User: An arginine juts from a helix beside an exposed strand on my target, a bacterial DUF503 domain-containing protein. How does my nanobody meet that site?

Target: MKYCVGVLRVTLHLPHSHSLKERRSAVSSAKERLKSKFNLSIFEEPTESWQICNLAIACVGESETRVDQALRNSLNELEKDDRLSVLSPSVEYYV

Starting nanobody: QVQLVESGGGLVQPGGSLRLSCAASGIILSDYDVGWYRQAPGKQRELVARSKTDGSTEYADSVKGRFTISRDNDKSTVYLQMNSLKPEDTAVYYCNIERYDDDSGLTVSSWGQGTQVTVSS

A model of the two together, with the target as the first chain:
């Protein structure tokens, strides 16, 4: 396999957010942190919820092992963020 | 690492049969829920059949009684027997495997590249 594409999907719960503006601020901060550490493409699903955010985080790399490392490290970074809880995370590989 | 290679697609007349195979390498197949999905032009990908690790199976209403999913864990291969094929079954068929990774809390899945099935007179 010359390359692999993986997509990590997460649902983020922000239990302390009381507005869309607070949610956007926290999520934007988390997205920028991920992009600063990893080579990712991130899509945020539009929603009106103050406390729920769905992200799709894509990574392409030379192998499933390399892609898996980047996506699992991204998940760990999100799980360290005290503003967020990660719900039902999943990863799909296109092989 | 993981490879999924679908085969057995092709052109068939209405009422005919095809057997799809998905050779899955780099994994222990018995650890995975396995399935077949299909996508016709202009439509969303839909579940066709799933075989779960607990032995249960699941079918789309449109294929019940005509399609049978099976697996051979020793040969690491998933099958879809398709009988009484209809023009409506025309689609690209994708093999999918999925498992829950307790250590990381992730649901992990992989998709093959698909095999074309065309039902036309």
């Amino acid at each position: 396999m010359k390359y692999c594409v993986g997509v990590l999907r997460v649902t983020l719960h922000l239990p302390h957010s009381h507005s869309l503006k607070e949610r956007r601020s926290a999520v934007s901060s988390a997205k920028e942190r991920l992009k600063s550490k990893f080579n990712l493409s991130i899509f945020e699903e539009p929603t009106e919820s103050w406390q729920i955010c769905n992200l799709a985080i894509a990574c392409v790399g030379e192998s499933e092992t390399r892609v898996d490392q980047a996506l699992r490290n991204s998940l760990n970074e999100l799980e360290k963020d005290d503003r967020l809880s990660v719900l039902s995370p999943s990863v799909e590989y296109y092989v | 690492q993981v490879q999924l290679v679908e085969s057995g697609g092709g052109l068939v007349q209405p009422g005919g049969s095809l057997r799809l195979s998905c050779a899955a390498s780099g994994i222990i197949l018995s650890d995975y829920d396995v399935g077949w999905y299909r996508q016709a032009p202009g439509k969303q990908r839909e579940l066709v059949a799933r075989s779960k690790t607990d032995g249960s199976t699941e079918y789309a209403d449109s294929v019940k009684g005509r399609f049978t999913i099976s697996r051979d864990n020793d040969k690491s291969t998933v099958y879809l027997q398709m009988n009484s094929l209809k023009p409506e079954d025309t689609a690209v068929y994708y093999c999918n495997i999925e498992r829950y990774d307790d250590d990381s809390g992730l649901t992990v899945s992989s998709w093959g590249q698909g095999t074309q099935v065309t039902v036309s007179s």

Reply: All structures and binding outcomes here are computed, not measured. Numbering runs sequentially along each chain, without an antibody scheme.

The binder's CDR3 loop lies along the target strand, with Thr107, Ser109 and framework Trp111 making backbone hydrogen bonds to the stretch from Pro89 to Val95. Binder Asp101, Ser104 and Leu106 meet the target's helical arginine, Arg72. At the binder's N-terminus, Gln1 and Val2 touch target Glu64, and Leu4 touches target Val95.

User: Binder Gly105 only grazes target Pro89. If the G105F design were built, would it beat the start at binding?

Reply: Probably not; they are predicted to be about even, so the start remains the running best. Phenylalanine also just grazes Pro89, apparently finding little to rest against.

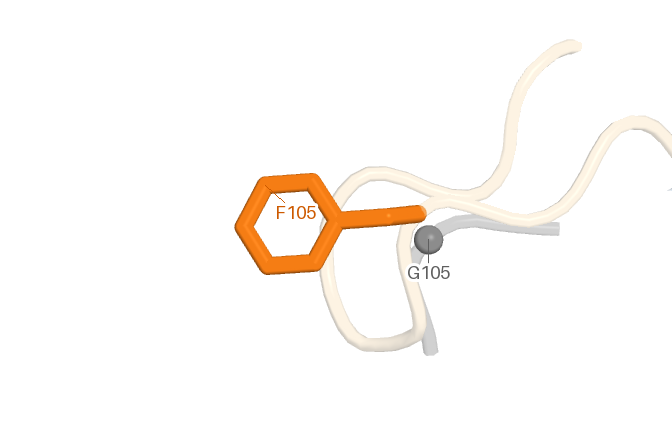
Close-up of G105F, with the old side chain gray and the new one orange; target residues, blue in close-ups, are too distant to be drawn here. Throughout, dashed lines are the polar contacts of just the one model drawn; some don't hold up in repeat predictions, and the text doesn't count them.

User: Binder Thr107 pairs its backbone with target Pro89 and Val91 and rests on Ser90. Will the target be bound less tightly after T107Y?

Reply: Yes, far less tightly, by prediction. No reliable pose emerges, so the new contacts are unknown. A large ring may interfere with the strand pairing.

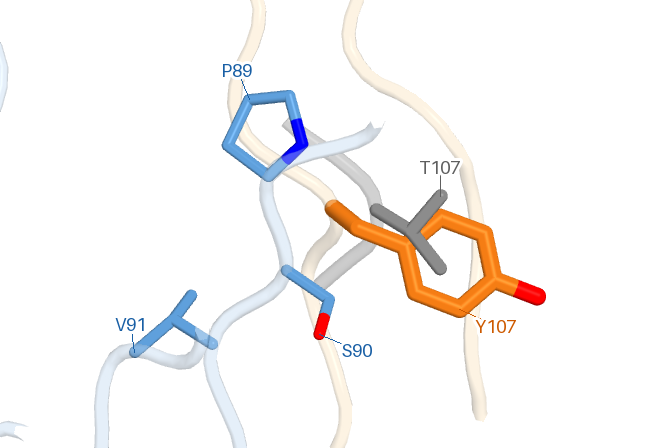
T107Y laid onto the earlier pose, with target Pro89, Ser90 and Val91.

User: Binder Ser104 hydrogen-bonds to target Arg72, Thr107 pairs with the strand, and Val108 sits against target Val91 and Tyr93. With S104A, T107I and V108A together, should we expect improvement?

Reply: No, expect a steep decline. The binder cannot be placed with confidence, and no single mutation can take the blame.

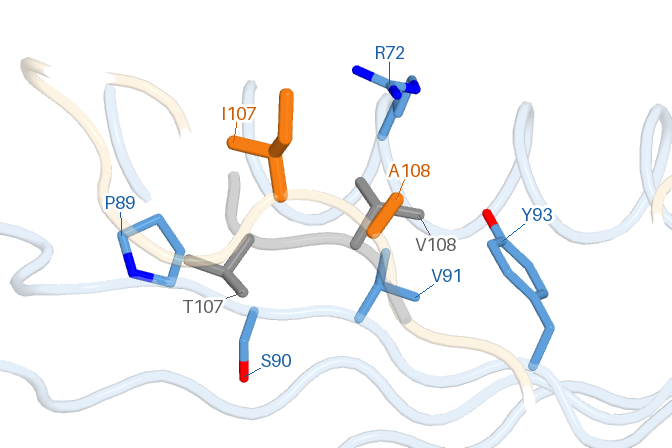
T107I and V108A laid onto the earlier pose, with target Arg72, Ser90, Val91 and Tyr93.

User: Does S104L alone, replacing the serine bonded to target Arg72, enhance binding?

Reply: No, it reduces predicted binding, and the pose is uncertain. Leucine cannot make that hydrogen bond, though its greasy bulk beside a charged patch could be the real trouble.

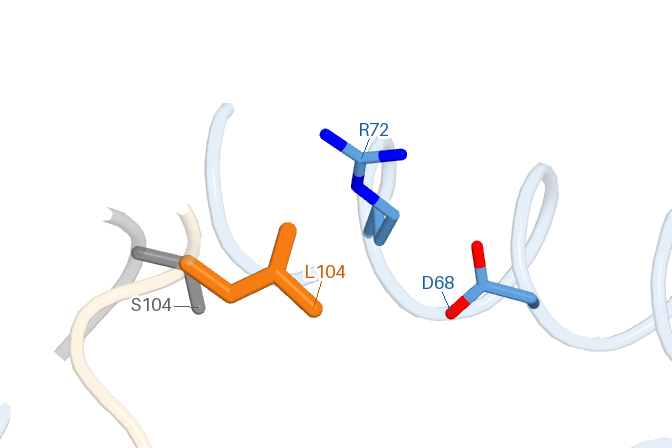
S104L with target Asp68 and Arg72.

User: T107W replaces the threonine resting on target Ser90. Does it weaken or strengthen the association?

Reply: It greatly weakens the modelled association and leaves no trustworthy pose. Together with tyrosine, this suggests that big aromatics fit poorly at this point in the paired strand.

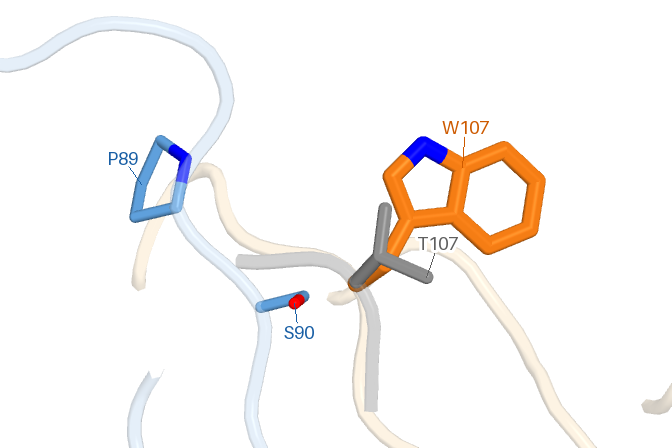
T107W laid onto the earlier pose, with target Pro89 and Ser90.

User: Binder Leu106 nestles among target Arg72, Leu75, Pro89 and Ser90. Would an L106Y design beat the running best?

Reply: Probably not; it is predicted to fall far short. Its placement is unresolved, but the space between helix and strand may suit leucine better than a longer, rigid ring with a polar tip.

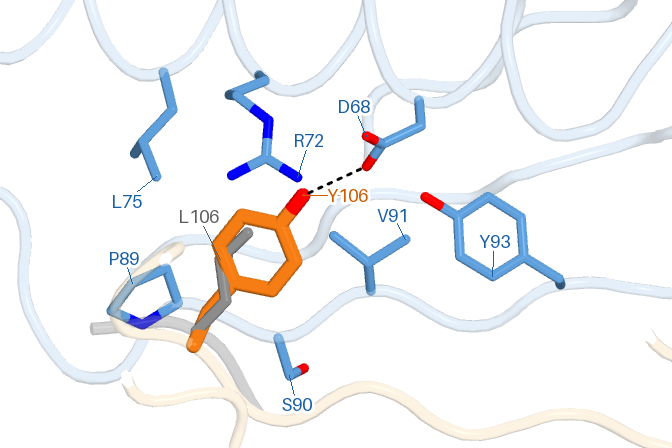
L106Y with target Arg72, Leu75, Pro89, Ser90 and Val91.

User: Binder Asp101, in CDR3, forms a salt bridge with target Arg72. Will the target be bound less tightly after D101E?

Reply: No, more tightly in the prediction, and this becomes the running best. Glutamate keeps the salt bridge, while binder Ser104 loses its hydrogen bond to Arg72. The extra methylene may let the charges meet at a more comfortable angle.

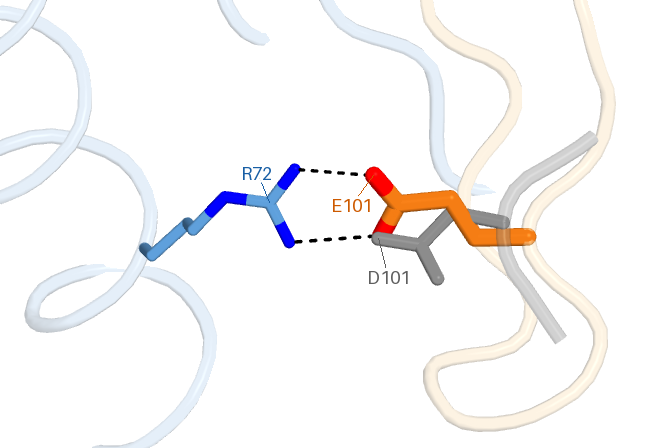
D101E with target Arg72.

User: Binder Val108 lies against target Val91 and Tyr93. If we add V108A, should we expect improvement?

Reply: No, expect a large decline. Alanine only brushes Val91, contact with Tyr93 disappears, and the pose shifts. A methyl group is probably too small to cover this hydrophobic patch.

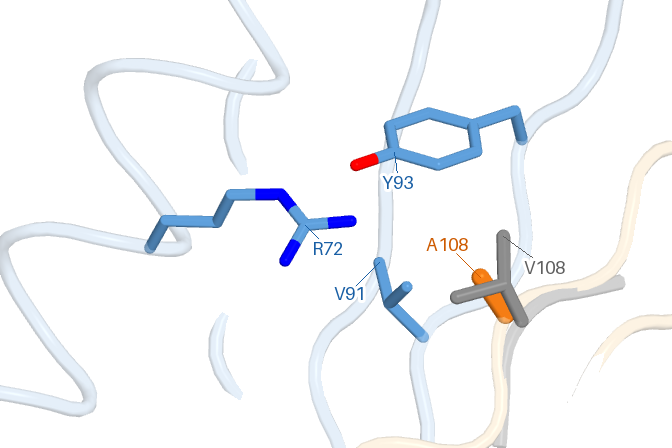
V108A with target Arg72, Val91 and Tyr93.

User: Binder Ser110, in CDR3, scarcely reaches target Tyr93 and Val95. Does S110M enhance binding?

Reply: Yes, it enhances predicted binding and joins D101E in the running best. Methionine settles against Tyr93. Elsewhere, binder Ser109 gains contact with target Glu92, and binder Val2 loses its backbone hydrogen bond to target Glu64. The longer, nonpolar side chain plausibly covers aromatic surface that serine leaves exposed.

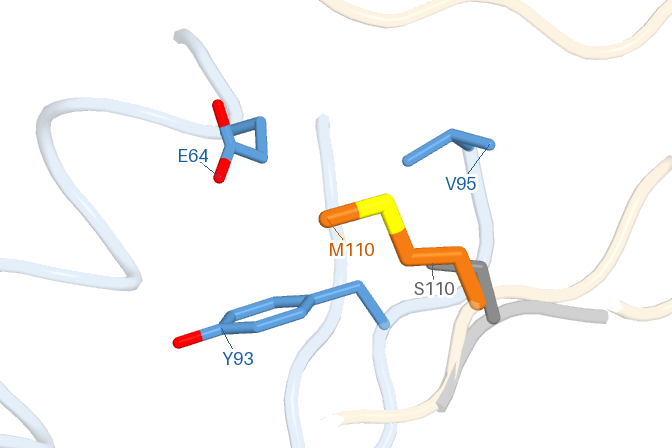
S110M with target Glu64, Tyr93 and Val95.

User: Binder Ser109 pairs with the backbone of target Val91 and Tyr93 and leans on Glu92. Does S109T weaken or strengthen the association?

Reply: Neither, by prediction, so serine stays. Threonine makes the same contacts, and since the hydrogen bonds come from the backbone, its extra methyl probably adds little.

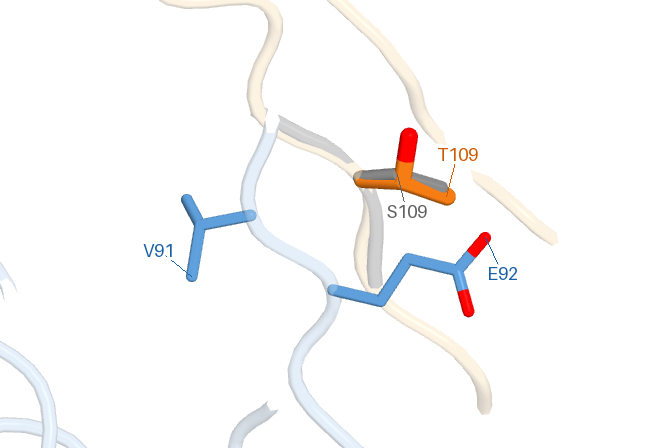
S109T with target Val91 and Glu92.

User: Binder Ser104 now just brushes target Arg72, while Thr107 pairs with the strand and Val108 covers target Val91 and Tyr93. Would a design with S104L, T107S and V108E beat the running best?

Reply: Probably not; its computed binding falls far short, with no dependable pose. Putting a charge on the hydrophobic patch could be costly, but the mutations' effects cannot be separated.

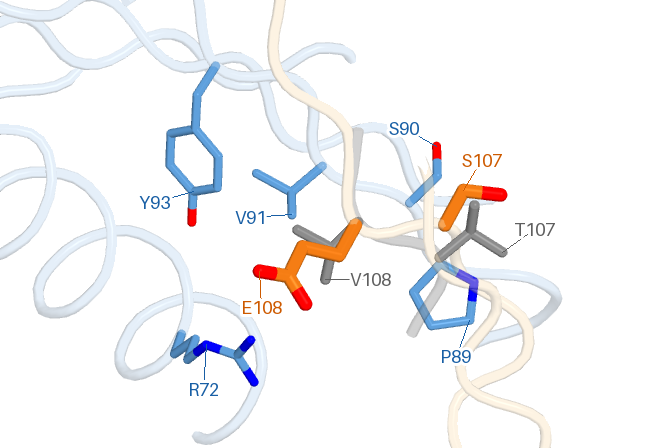
T107S and V108E laid onto the earlier pose, with target Arg72, Ser90, Val91 and Tyr93.

User: Will the target be bound less tightly after V108M alone, replacing the valine on target Val91 and Tyr93?

Reply: Yes, much less tightly, as modelled. The complex has no clear arrangement. Being hydrophobic is apparently not enough here, and flexible methionine may lack the shape this patch needs.

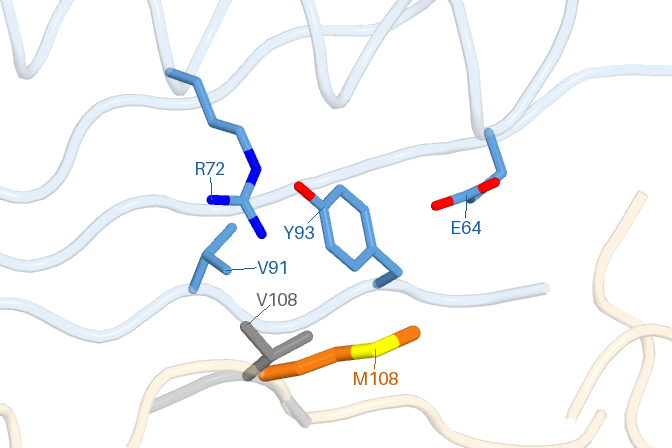
V108M laid onto the earlier pose, with target Glu64, Arg72, Val91 and Tyr93.

User: Binder Glu101 bridges to target Arg72, which Ser104 grazes, and binder Leu106 now contacts target Pro89, Ser90 and Val91. Should we expect improvement from E101R, S104T and L106I?

Reply: No, expect a sharp decline. Neither Arg101 nor Thr104 holds a steady contact. Ile106 keeps leucine's partners and adds target Leu75, while binder Val108 loses target Val91. Replacing a salt bridge with like charges is a plausible cause, though this design does not isolate it.

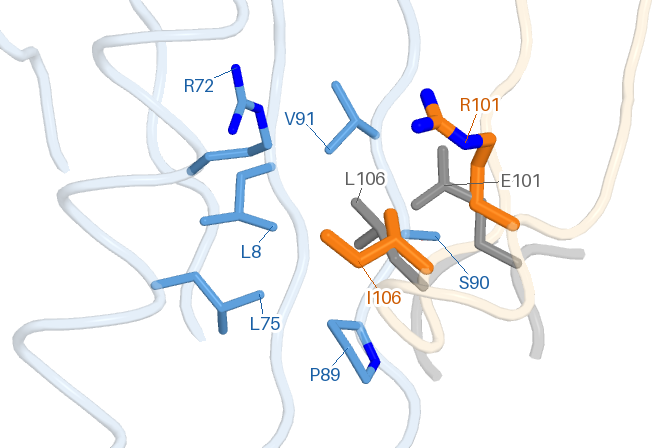
L106I and E101R with target Arg72, Leu75, Pro89, Ser90 and Val91.

User: Does L106Y enhance binding in the current running best, where the leucine rests on target Pro89, Ser90 and Val91?

Reply: No, it again greatly reduces predicted binding. Tyrosine touches target Leu8, Arg72, Leu75, Pro89 and Val91, so the contacts alone do not explain the loss. Crowding or a poorly satisfied hydroxyl might.

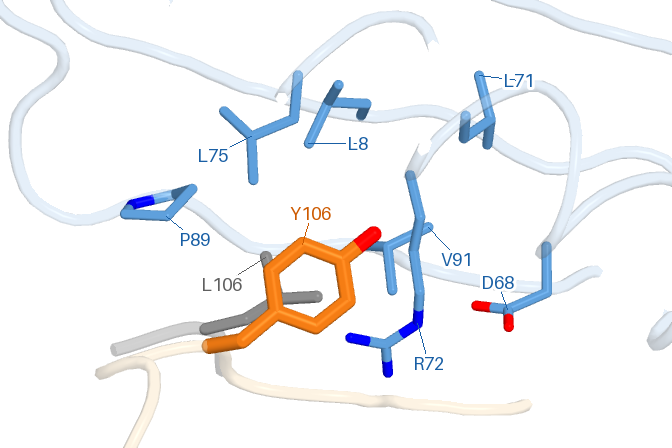
L106Y with target Leu8, Arg72, Leu75, Pro89 and Val91.

User: Binder Val34, in CDR1, has no stable target contact, Ser104 skims target Arg72, and Val108 sits on target Val91 and Tyr93. Do V34T, S104A and V108Y together weaken or strengthen the association?

Reply: They strengthen the predicted association, and all three enter the running best. Tyr108 still covers Val91 and Tyr93 and adds a hydrogen bond to target Glu64. Thr34 has no lasting contact, and Ala104 still skims Arg72.

In the framework, Trp111 gains a hydrogen bond and packing with target Glu92 but loses its backbone bond to target Val95. Binder Gln113 takes over from Leu4 against that valine.

Tyrosine is the likeliest contributor, since its rigid ring can cover the patch while presenting a polar tip, but no design tests it alone.

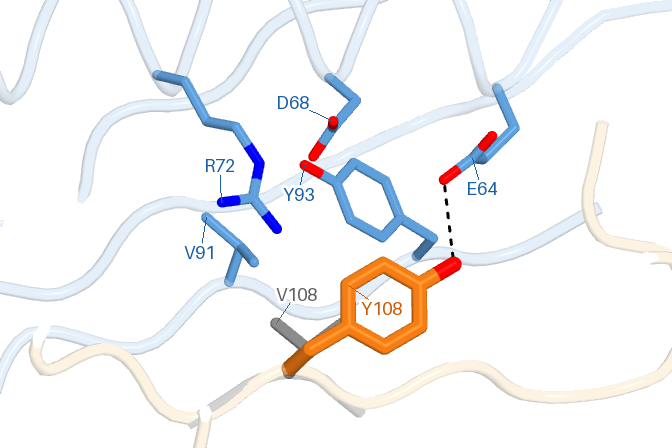
V108Y with target Glu64, Asp68, Arg72, Val91 and Tyr93.

User: Binder Gly105 still makes only glancing contact with target Pro89. Would a G105Y design beat the running best?

Reply: Probably not; it is expected to fall far short, and no convincing pose emerges. Phenylalanine is tolerated here in the starting design, so bulk alone is no explanation. The hydroxyl or the intervening mutations may matter.

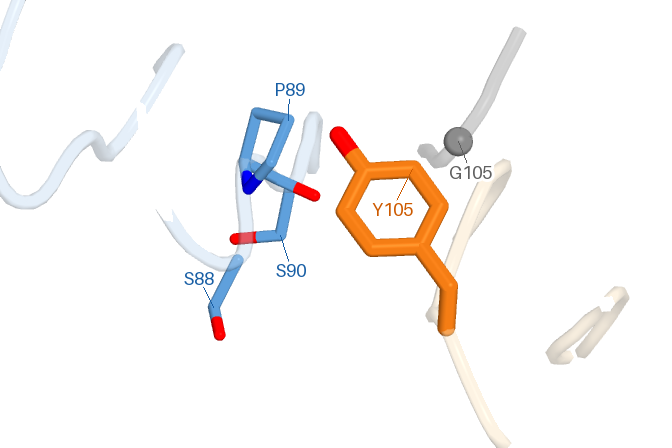
G105Y laid onto the earlier pose, with target Ser88, Pro89 and Ser90.

User: Beside that glycine, binder Leu106 lies on target Pro89 through Val91, and binder Ser109 pairs with target Val91 and Tyr93. Will the target be bound less tightly after G105Y, L106P and S109T?

Reply: Yes, far less tightly by prediction, with no settled pose. G105Y alone causes a large loss and could suffice. Proline may also distort the backbone leading into the paired strand.

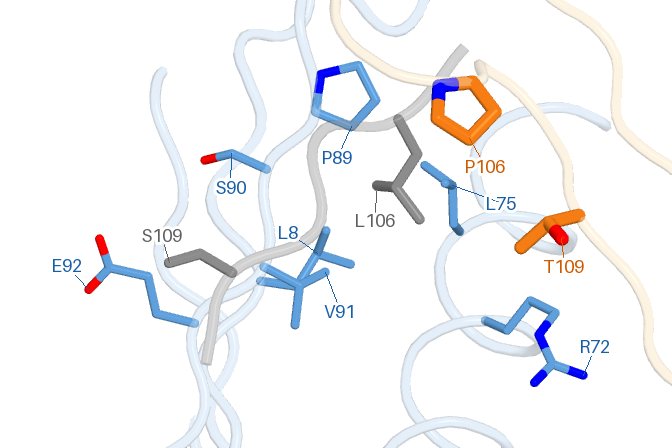
L106P and S109T with target Leu75, Pro89, Ser90, Val91 and Glu92.

User: E101L replaces the glutamate salt-bridged to target Arg72. Should we expect the binder to improve?

Reply: No, expect a large decline. Leucine hardly reaches Arg72. Binder Met110 gains contact with target Glu64 as binder Val2 loses it, and Trp111 regains its backbone bond to target Val95 but stops resting on Glu92. The missing charge pair is the likeliest cause.

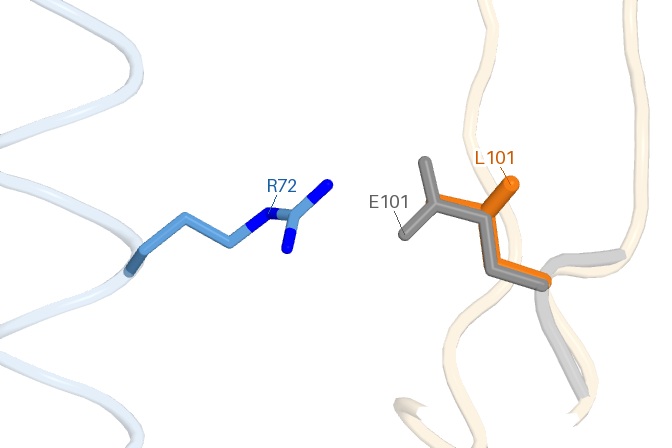
E101L with target Arg72.

User: Which design is best overall?

Reply: The one carrying V34T, D101E, S104A, V108Y and S110M. It is predicted to bind far better than the start, and its interface is modelled with confidence.

Final nanobody: QVQLVESGGGLVQPGGSLRLSCAASGIILSDYDTGWYRQAPGKQRELVARSKTDGSTEYADSVKGRFTISRDNDKSTVYLQMNSLKPEDTAVYYCNIERYEDDAGLTYSMWGQGTQVTVSS

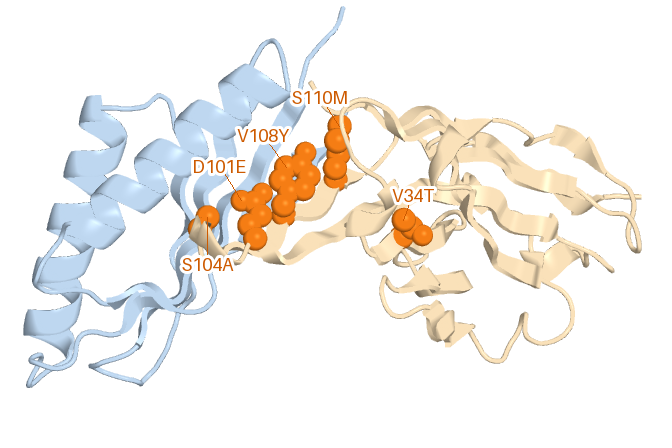
The whole final complex, with the target pale blue, the binder pale orange and side chains that differ from the start as orange spheres.

User: What does this target want from a binder?

Reply: The predictions favor a strand paired with the target's own, through the backbones of binder Thr107, Ser109 and Trp111 against target Pro89, Val91 and Tyr93. Serine and threonine serve about equally at binder position 109, and the tryptophan also lies against target Glu92 and Tyr94.

Around that strand, they favor an acid at binder position 101 for target Arg72, preferably glutamate, with leucine at 106 against target Pro89 through Val91 and methionine at 110 against target Tyr93 and Val95. Binder position 108 seems to need a firmly shaped cover for target Val91 and Tyr93. Valine serves, and tyrosine also reaches target Glu64, although its benefit appears only alongside other mutations.

In the binder, the predictions argue against losing the acid at 101, placing tyrosine at 106 or large aromatics at 107, and using alanine or methionine at 108. They also disfavor leucine at 104, and aromatics at 105 bring either no gain or a large loss.